Interviewer: A leucine flanked by two glamates sits in the site on this target, the dual specificity phosphatase Cdc25 from Phytophthora citrophthora, possibly just one domain of it. The binder is an antibody Fv.

Target: MPTPEELHGVERISVNDLARVLRSDAESPVIVDVRDEDFELEGHIVNAEHVPSGAFNDDAAVDALVAKFGNKLEIIFHCGHSVTRGPACALRFIERAEAAGVKPHVCILDGGFADFAEVRGLPEEL

Starting binder: VH: QVQLVQSGAEVRKPGASVKVSCKASGDTLSRLIISWVRQAPGQGLEWMGSINLSKGVAAYAQKFQGRVTITADESTSTAYMELSSLRSEDTAIYYCARNKFPGGIYDSWGKGTLVTVSS VL: DIQMTQSPSTLSASIGDRVTITCRASEGIDRLLAWYQQKPGKAPKLLIYKADTLESGAPSRFSGSGSGTDFTLTISSLQPDDFATYYCQQTDTPDTTFGGGTKLEIK

Co-folded model of the target and the binder:
């Protein structure tokens, strides 16, 4: 479990800022949704990559994600509320990216899927 | 506000199955998620599983995996919970509840369905 | 899964008393905790969610506090209608879990 100070060091992006990016013609960020069954049960952000949080306990699994996404402009992590598992997974990704000699731009979606789902007109799969 | 109407009490023998219904009415029903929570006599509350009524996608508590099946009929806004291979310790009141989206907070509950398992 | 421990299991109190009930999570759940009231023969009723947000229609004498692992439900001045069993629930994970309950009885 990361310390509170480690969690505070990760940049956050608001739902409104993400909505602006998703509605634009700009290259979309990589969105990593670390929820479990709630990904399908509650719905999710369109095109989100589903990587359940348990996978982040395995260095090799995280290294594979770094290899896949470590050179993208922006990678956004979230869970249901982005207060526990989302931030922890983001820190694991940053840690393994640093070990691999890359420095991706990593953000946490502030408020998680819960806040995203409250904003009307956003691209989600129900 | 959503109202949840459950089917009536059931009596079963060990080894049988039981199917309980939960009909939702009231609000807009898009993204309506119904959860099943049971309570044995004199005991606390235990989540069994949940279903998204429109998608038919269900999630299950590990304890009940393999014995519980949760389904939905979107056209009647009804969720069903079927519990198989019944044992006497399955005697309980079975509640359905609406998830307050998002998360597993339950802001509307059915009145409960008593299921009694006895020889 | 995340275990929820309530204390005390039974509490005797008089009308007008200030009552506190505690709930402890086995791991951090931030503020993702709800409180329910259940009277005999009735379904549970949501009182508080997100640790301290009072549900619409719940009496203002109920309040909640806490974050991380330690949470409390407080009734500022106990009324006859408050004799019931109270349950906490963690909602941080989809496999939601409840505390064992606290039965509040008349002294």
């Amino acid at each position: 479990m990361p310390t509170p100070e480690e969690l505070h060091g990760v940049e956050r992006i608001s739902v409104n800022d993400l909505a602006r990016v998703l509605r634009s013609d700009a290259e979309s960020p990589v969105i990593v949704d670390v929820r479990d069954e709630d990904f399908e049960l509650e719905g999710h952000i369109v095109n989100a990559e589903h990587v359940p949080s348990g996978a982040f306990n395995d260095d090799a699994a995280v290294d594979a994600l770094v290899a896949k996404f470590g050179n993208k402009l922006e990678i956004i992590f979230h869970c249901g509320h982005s207060v526990t598992r989302g931030p922890a997974c983001a820190l694991r990704f940053i840690e393994r990216a640093e070990a691999a000699g890359v420095k991706p731009h990593v953000c946490i979606l502030d408020g998680g899927f819960a806040d995203f789902a409250e904003v009307r007109g956003l691209p989600e799969e129900l | 506000q959503v109202q949840l109407v459950q089917s009536g009490a059931e009596v079963r023998k060990p080894g049988a199955s039981v199917k309980v219904s939960c009909k939702a009415s009231g609000d807009t029903l898009s993204r309506l998620i119904i959860s099943w929570v049971r309570q044995a006599p004199g005991q606390g509350l235990e989540w069994m599983g949940s279903i998204n009524l429109s998608k038919g996608v269900a999630a299950y508590a590990q304890k009940f995996q393999g014995r519980v099946t949760i389904t939905a009929d979107e056209s009647t806004s009804t969720a069903y919970m079927e519990l198989s291979s019944l044992r006497s310790e399955d005697t309980a009141i079975y509640y359905c509840a609406r998830n307050k989206f998002p998360g597993g907070i339950y802001d509307s509950w059915g009145k409960g369905t008593l299921v009694t398992v006895s020889s | 899964d995340i275990q929820m421990t309530q204390s005390p299991s039974t509490l005797s109190a008089s009308i007008g008393d200030r009552v506190t009930i505690t709930c402890r999570a086995s791991e951090g759940i931030d503020r993702l905790l709800a409180w329910y009231q259940q009277k005999p023969g009735k379904a549970p009723k949501l009182l508080i969610y997100k640790a301290d947000t009072l549900e619409s229609g719940a009496p203002s004498r109920f309040s909640g506090s806490g974050s991380g692992t330690d949470f409390t439900l407080t009734i500022s001045s106990l009324q006859p209608d408050d004799f019931a069993t109270y349950y906490c629930q963690q909602t941080d994970t989809p496999d939601t879990t409840f505390g064992g309950g606290t039965k509040l009885e008349i002294k």

How should we read the results?

Designer: All structures and effects on binding are computed, with none measured in a laboratory. H: and L: mark the heavy and light chains, each numbered sequentially, and unprefixed residues are the target's. The baseline is the best design so far.

Interviewer: What about L:aspartate 92 to valine with L:threonine 93 to glutamate, in CDR-L3?

Designer: A large predicted gain, and the pair enters the baseline. L:Asp92 hydrogen-bonds to Thr84; after the swaps, L:Glu93 takes that role, from a position that had no steady contact, while L:Val92 rests against Val83. New contacts include a salt bridge from L:Lys50 to Glu118 and a backbone hydrogen bond from L:Thr91 to His81. Separating the nonpolar and polar jobs plausibly helps, though neither swap can take sole credit.

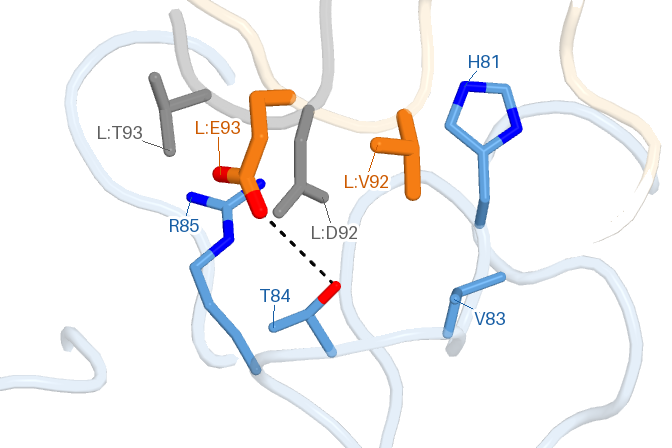
L:aspartate 92 to valine and L:threonine 93 to glutamate near Val83 and Thr84, with old side chains gray, new ones orange and target residues blue. Each close-up shows one of several predicted models, with close polar atoms joined by dashes; the description keeps to bonds found in a majority of the models.

Interviewer: And H:phenylalanine 101 to aspartate with L:proline 94 to serine?

Designer: That is predicted to be deleterious. In CDR-H3, a ring lying against Glu118 becomes a negative charge beside it, probably causing repulsion. L:Ser94 gives up the proline's contact with Arg85, and the bond from L:Glu93 to Thr84 disappears.

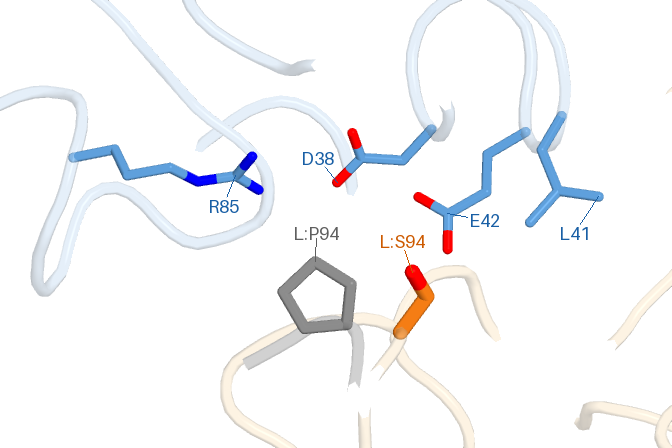
L:proline 94 to serine, with Asp38, Leu41, Glu42 and Arg85.

Interviewer: H:proline 102 to isoleucine with L:leucine 32 to aspartate?

Designer: A large predicted loss. H:Ile102 keeps Glu42 and Phe113 but trades Ala117 for Ala114, and L:Asp32 in CDR-L1 still meets His81. These similar contacts explain little; lost loop rigidity or an added charge near an acidic surface might matter.

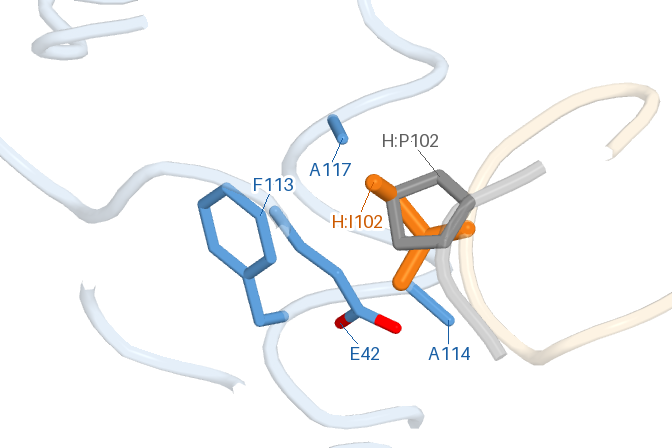
H:proline 102 to isoleucine, with Glu42, Phe113, Ala114 and Ala117.

Interviewer: What does H:asparagine 52 to tyrosine do in CDR-H2?

Designer: It is predicted to be very harmful. H:Asn52 nestles against Leu41 and hydrogen-bonds to its backbone. With tyrosine, the complex cannot be placed reliably, perhaps because the ring is too bulky.

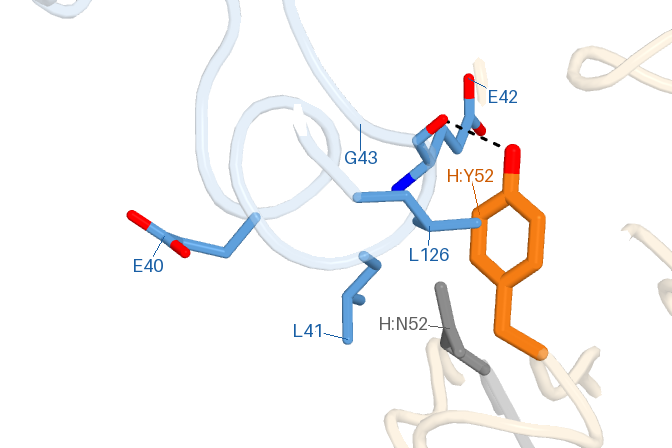
H:asparagine 52 to tyrosine, with Glu40, Leu41 and Glu42.

Interviewer: H:arginine 31 to valine with H:lysine 55 to tyrosine?

Designer: The pair badly underperforms in silico. H:Arg31 in CDR-H1 forms a salt bridge with Glu124, whereas valine holds nothing steadily. H:Lys55 in CDR-H2 forms one with Glu40 and hydrogen-bonds to the backbones of Glu40 and Leu126; tyrosine keeps only the Leu126 contacts. Removing positive charges likely suits this acidic site poorly.

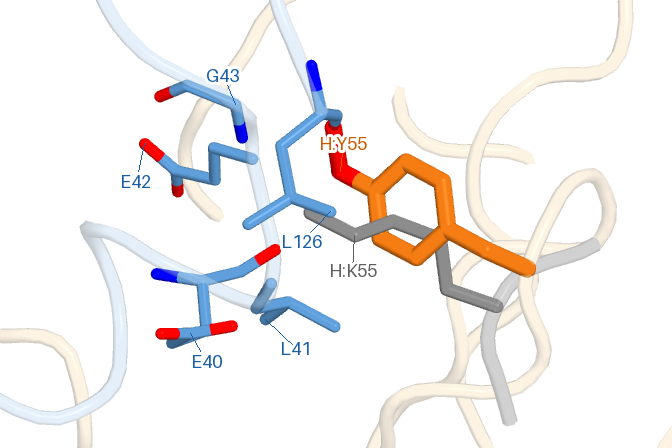
H:lysine 55 to tyrosine, with Glu40 and Leu126.

Interviewer: How about H:lysine 55 to isoleucine with L:proline 94 to serine?

Designer: A predicted loss. H:Ile55 touches Leu126 but makes none of lysine's polar bonds. L:Ser94 hydrogen-bonds to Asp38, yet L:Glu93 leaves Thr84 and sits near that same aspartate, where the charges may repel.

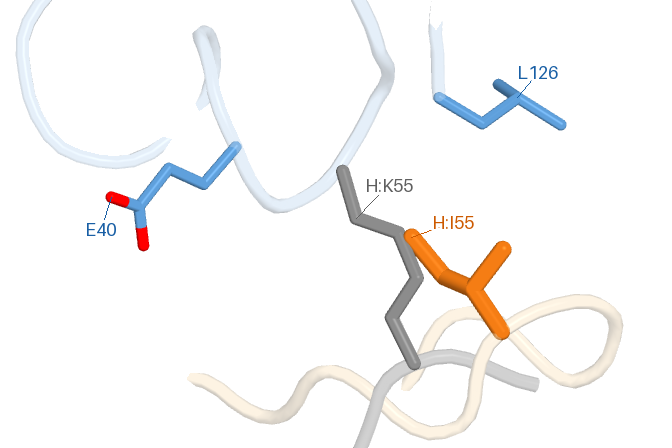
H:lysine 55 to isoleucine, with Glu40 and Leu126.

Interviewer: And H:valine 57 to arginine, also in CDR-H2?

Designer: It is predicted to be strongly deleterious. Arginine lies against Glu40 as valine does, without forming a salt bridge. Meanwhile H:Lys55 loses its bond to the Leu126 backbone, and L:Val92 leaves Val83. The long side chain may disturb the fit.

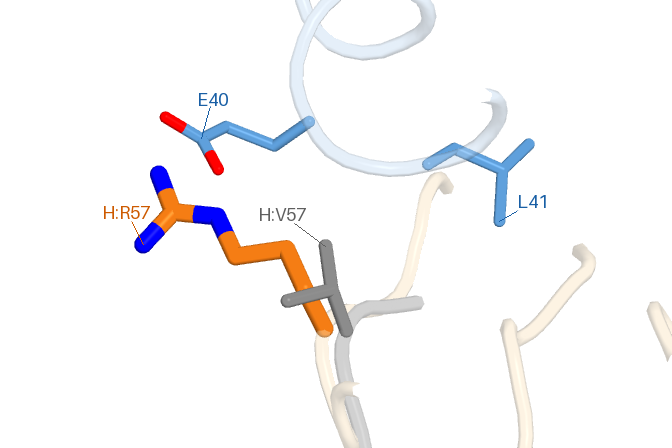
H:valine 57 to arginine, with Glu40 and Leu41.

Interviewer: H:alanine 59 to proline with L:leucine 32 to asparagine?

Designer: This design underperforms in silico. H:Pro59 in CDR-H2 keeps Glu37 and adds Leu41, while L:Asn32 stays against His81, so the contacts leave the result unexplained. Both designs that make L:Leu32 polar fall short, but each carries another swap.

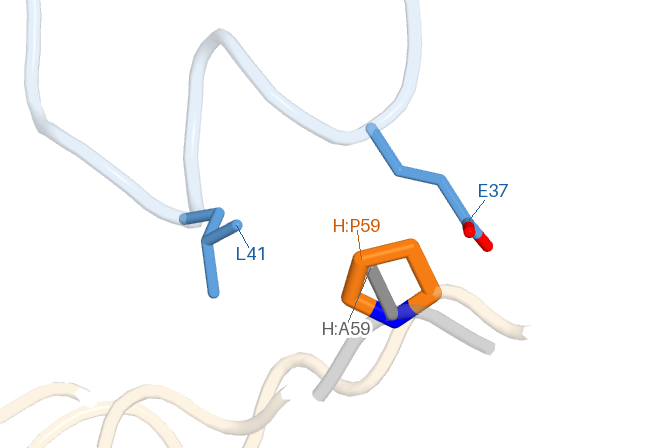
H:alanine 59 to proline, with Glu37 and Leu41.

Interviewer: What about L:valine 92 to alanine?

Designer: That is predicted to be harmful. Alanine loses Val83 and only grazes His81, and neighboring L:Glu93 lets go of Thr84. Valine's extra nonpolar bulk seems to help seat the loop.

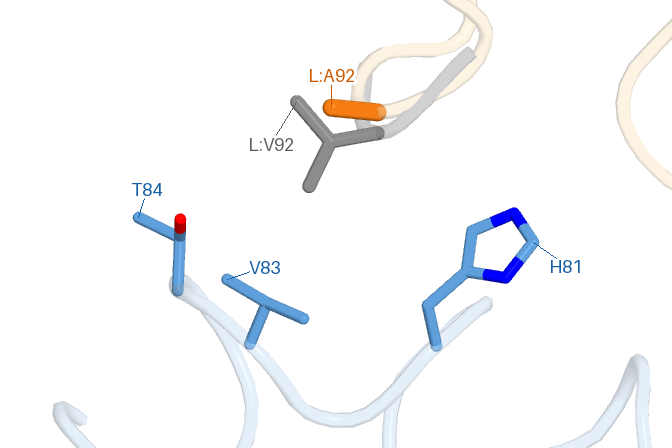
L:valine 92 to alanine, with His81, Val83 and Thr84.

Interviewer: H:isoleucine 33 to tyrosine, in CDR-H1?

Designer: The predicted loss is large. Isoleucine covers Leu41 and Glu42. Tyrosine stays on Glu42 and adds a hydrogen bond to its backbone, but both it and H:Ser50 lose Leu41. The bond apparently cannot make up for poorer packing around the leucine.

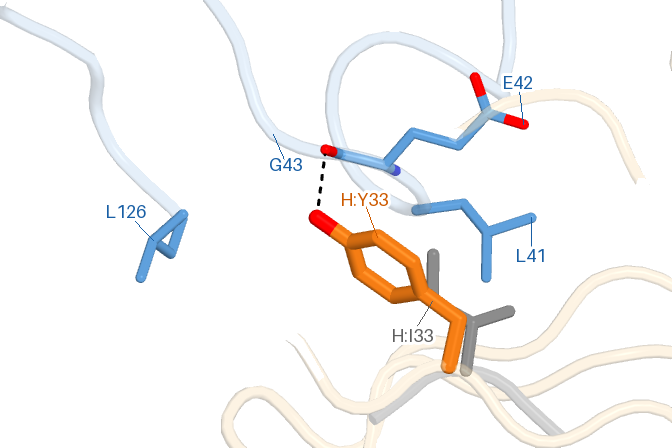
H:isoleucine 33 to tyrosine, with Leu41 and Glu42.

Interviewer: And L:aspartate 30 to tyrosine, in CDR-L1?

Designer: It is predicted to be deleterious. Tyrosine keeps the contact with Val83 and adds a hydrogen bond to its backbone, and L:Leu32 reaches Val83 too. However, L:Val92, L:Glu93 and L:Pro94 lose Val83, Thr84 and Arg85 respectively, suggesting that CDR-L3 is displaced.

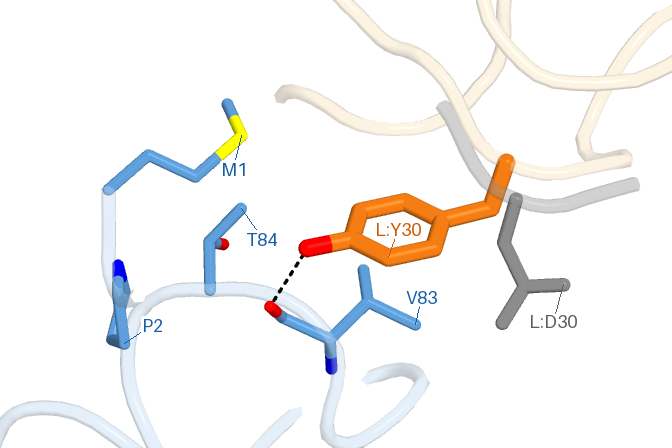
L:aspartate 30 to tyrosine, with Val83 and Thr84.

Interviewer: What happens with H:lysine 55 to tyrosine alone?

Designer: It is predicted to be very harmful even by itself. The ring leans on Leu126, but the salt bridge and backbone hydrogen bonds vanish. Lysine's charged tip appears to be what this spot needs.

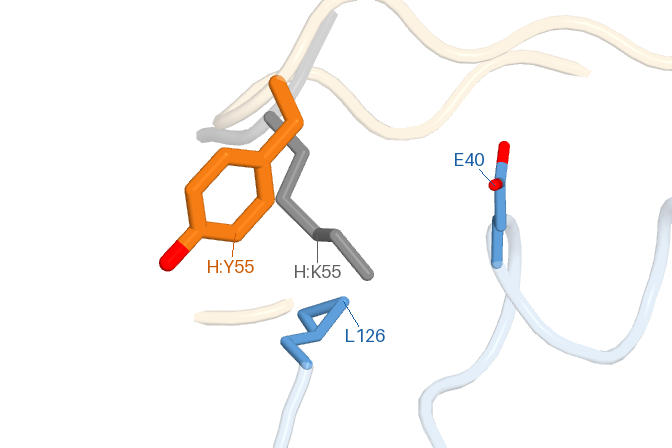
H:lysine 55 to tyrosine, with Glu40 and Leu126.

Interviewer: H:serine 50 to phenylalanine with H:lysine 55 to leucine?

Designer: A large predicted loss, with no dependable binding arrangement. Phenylalanine may crowd Leu41, which the small serine touches from CDR-H2, and leucine cannot pair with Glu40. Their shares cannot be separated.

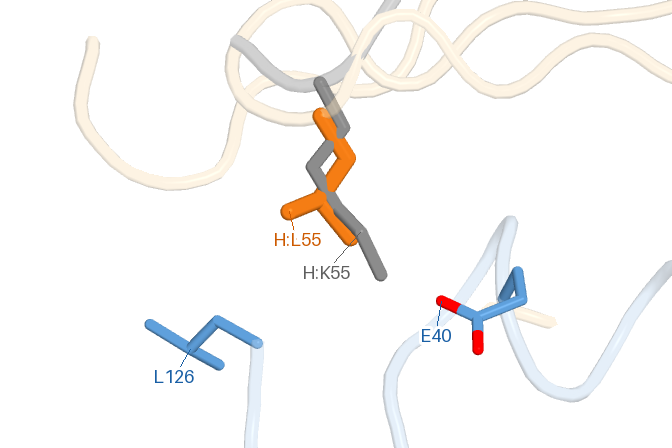
H:lysine 55 to leucine, laid onto the earlier design's pose, with Glu40 and Leu126.

Interviewer: And H:isoleucine 51 to leucine with H:asparagine 52 to serine?

Designer: They underperform in silico. Either side chain at H:51 only brushes Leu41, but H:Ser52 loses asparagine's packing and backbone bond there. H:Ser50 also leaves Leu41, and H:Lys55 loses its salt bridge. Serine may be too short, though it is not tested alone.

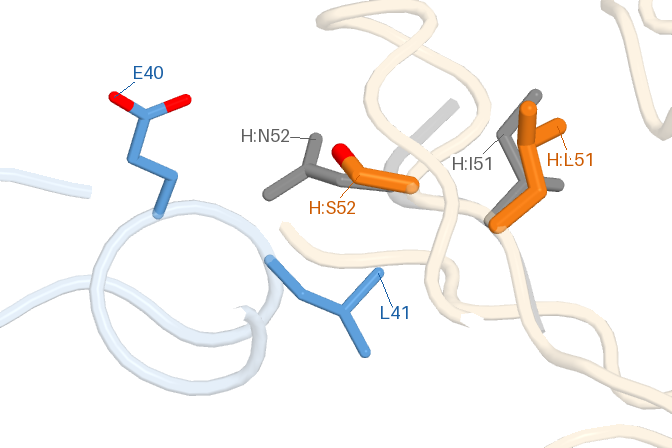
H:isoleucine 51 to leucine and H:asparagine 52 to serine, with Glu40 and Leu41.

Interviewer: What about L:threonine 91 to tyrosine, in CDR-L3?

Designer: It is predicted to be beneficial and joins the baseline. The backbone hydrogen bond to His81 remains, and tyrosine now also packs against that histidine, plausibly a good partner for an aromatic ring. H:Gly103 gains its own backbone bond to His81, and H:Val57 reaches Leu41.

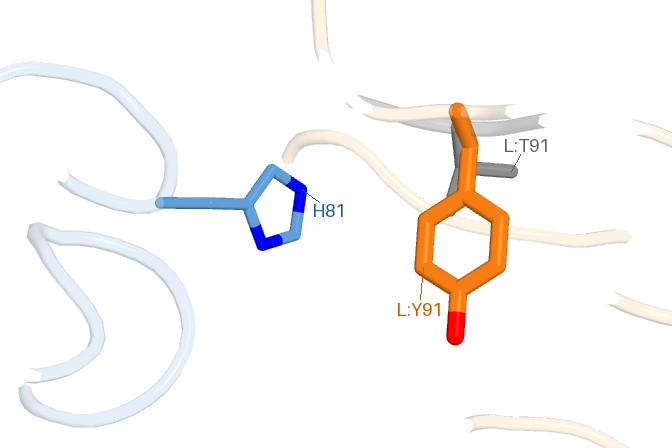
L:threonine 91 to tyrosine, with His81.

Interviewer: Which design is best overall?

Designer: That one, carrying L:Tyr91, L:Val92 and L:Glu93 with an unchanged heavy chain. It far outperforms the start in silico, and its interface is confidently modelled, including a salt bridge from L:Glu93 to Arg85.

Final binder: VH: QVQLVQSGAEVRKPGASVKVSCKASGDTLSRLIISWVRQAPGQGLEWMGSINLSKGVAAYAQKFQGRVTITADESTSTAYMELSSLRSEDTAIYYCARNKFPGGIYDSWGKGTLVTVSS VL: DIQMTQSPSTLSASIGDRVTITCRASEGIDRLLAWYQQKPGKAPKLLIYKADTLESGAPSRFSGSGSGTDFTLTISSLQPDDFATYYCQQYVEPDTTFGGGTKLEIK

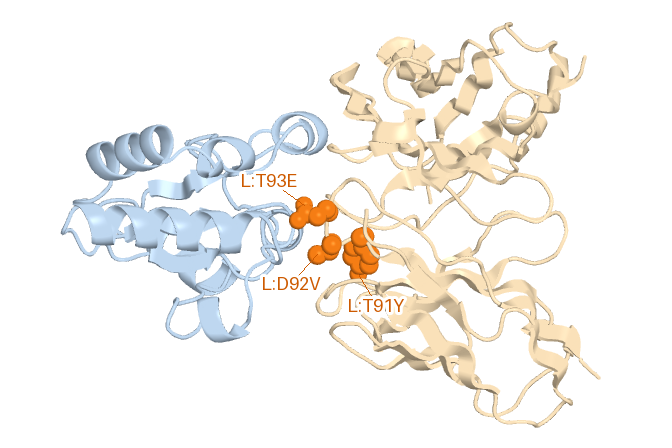
The whole final complex, with the target pale blue, the binder pale orange and side chains that differ from the start as orange spheres.

Interviewer: So what does this target want from a binder?

Designer: Around Glu40, Leu41 and Glu42, the predictions favor lysine at H:55 for charge and backbone bonding, asparagine at H:52 for the Leu41 backbone, and modest nonpolar side chains at H:33 and H:57. From His81 to Arg85, they favor an aromatic at L:91, valine at L:92 and, less certainly, glutamate at L:93. H:Arg31, H:Pro102, L:Leu32 and L:Pro94 look worth keeping, though they change only in paired swaps. The predictions argue against bulky residues around Leu41, negative charge beside Glu118, and new contacts that dislodge CDR-L3.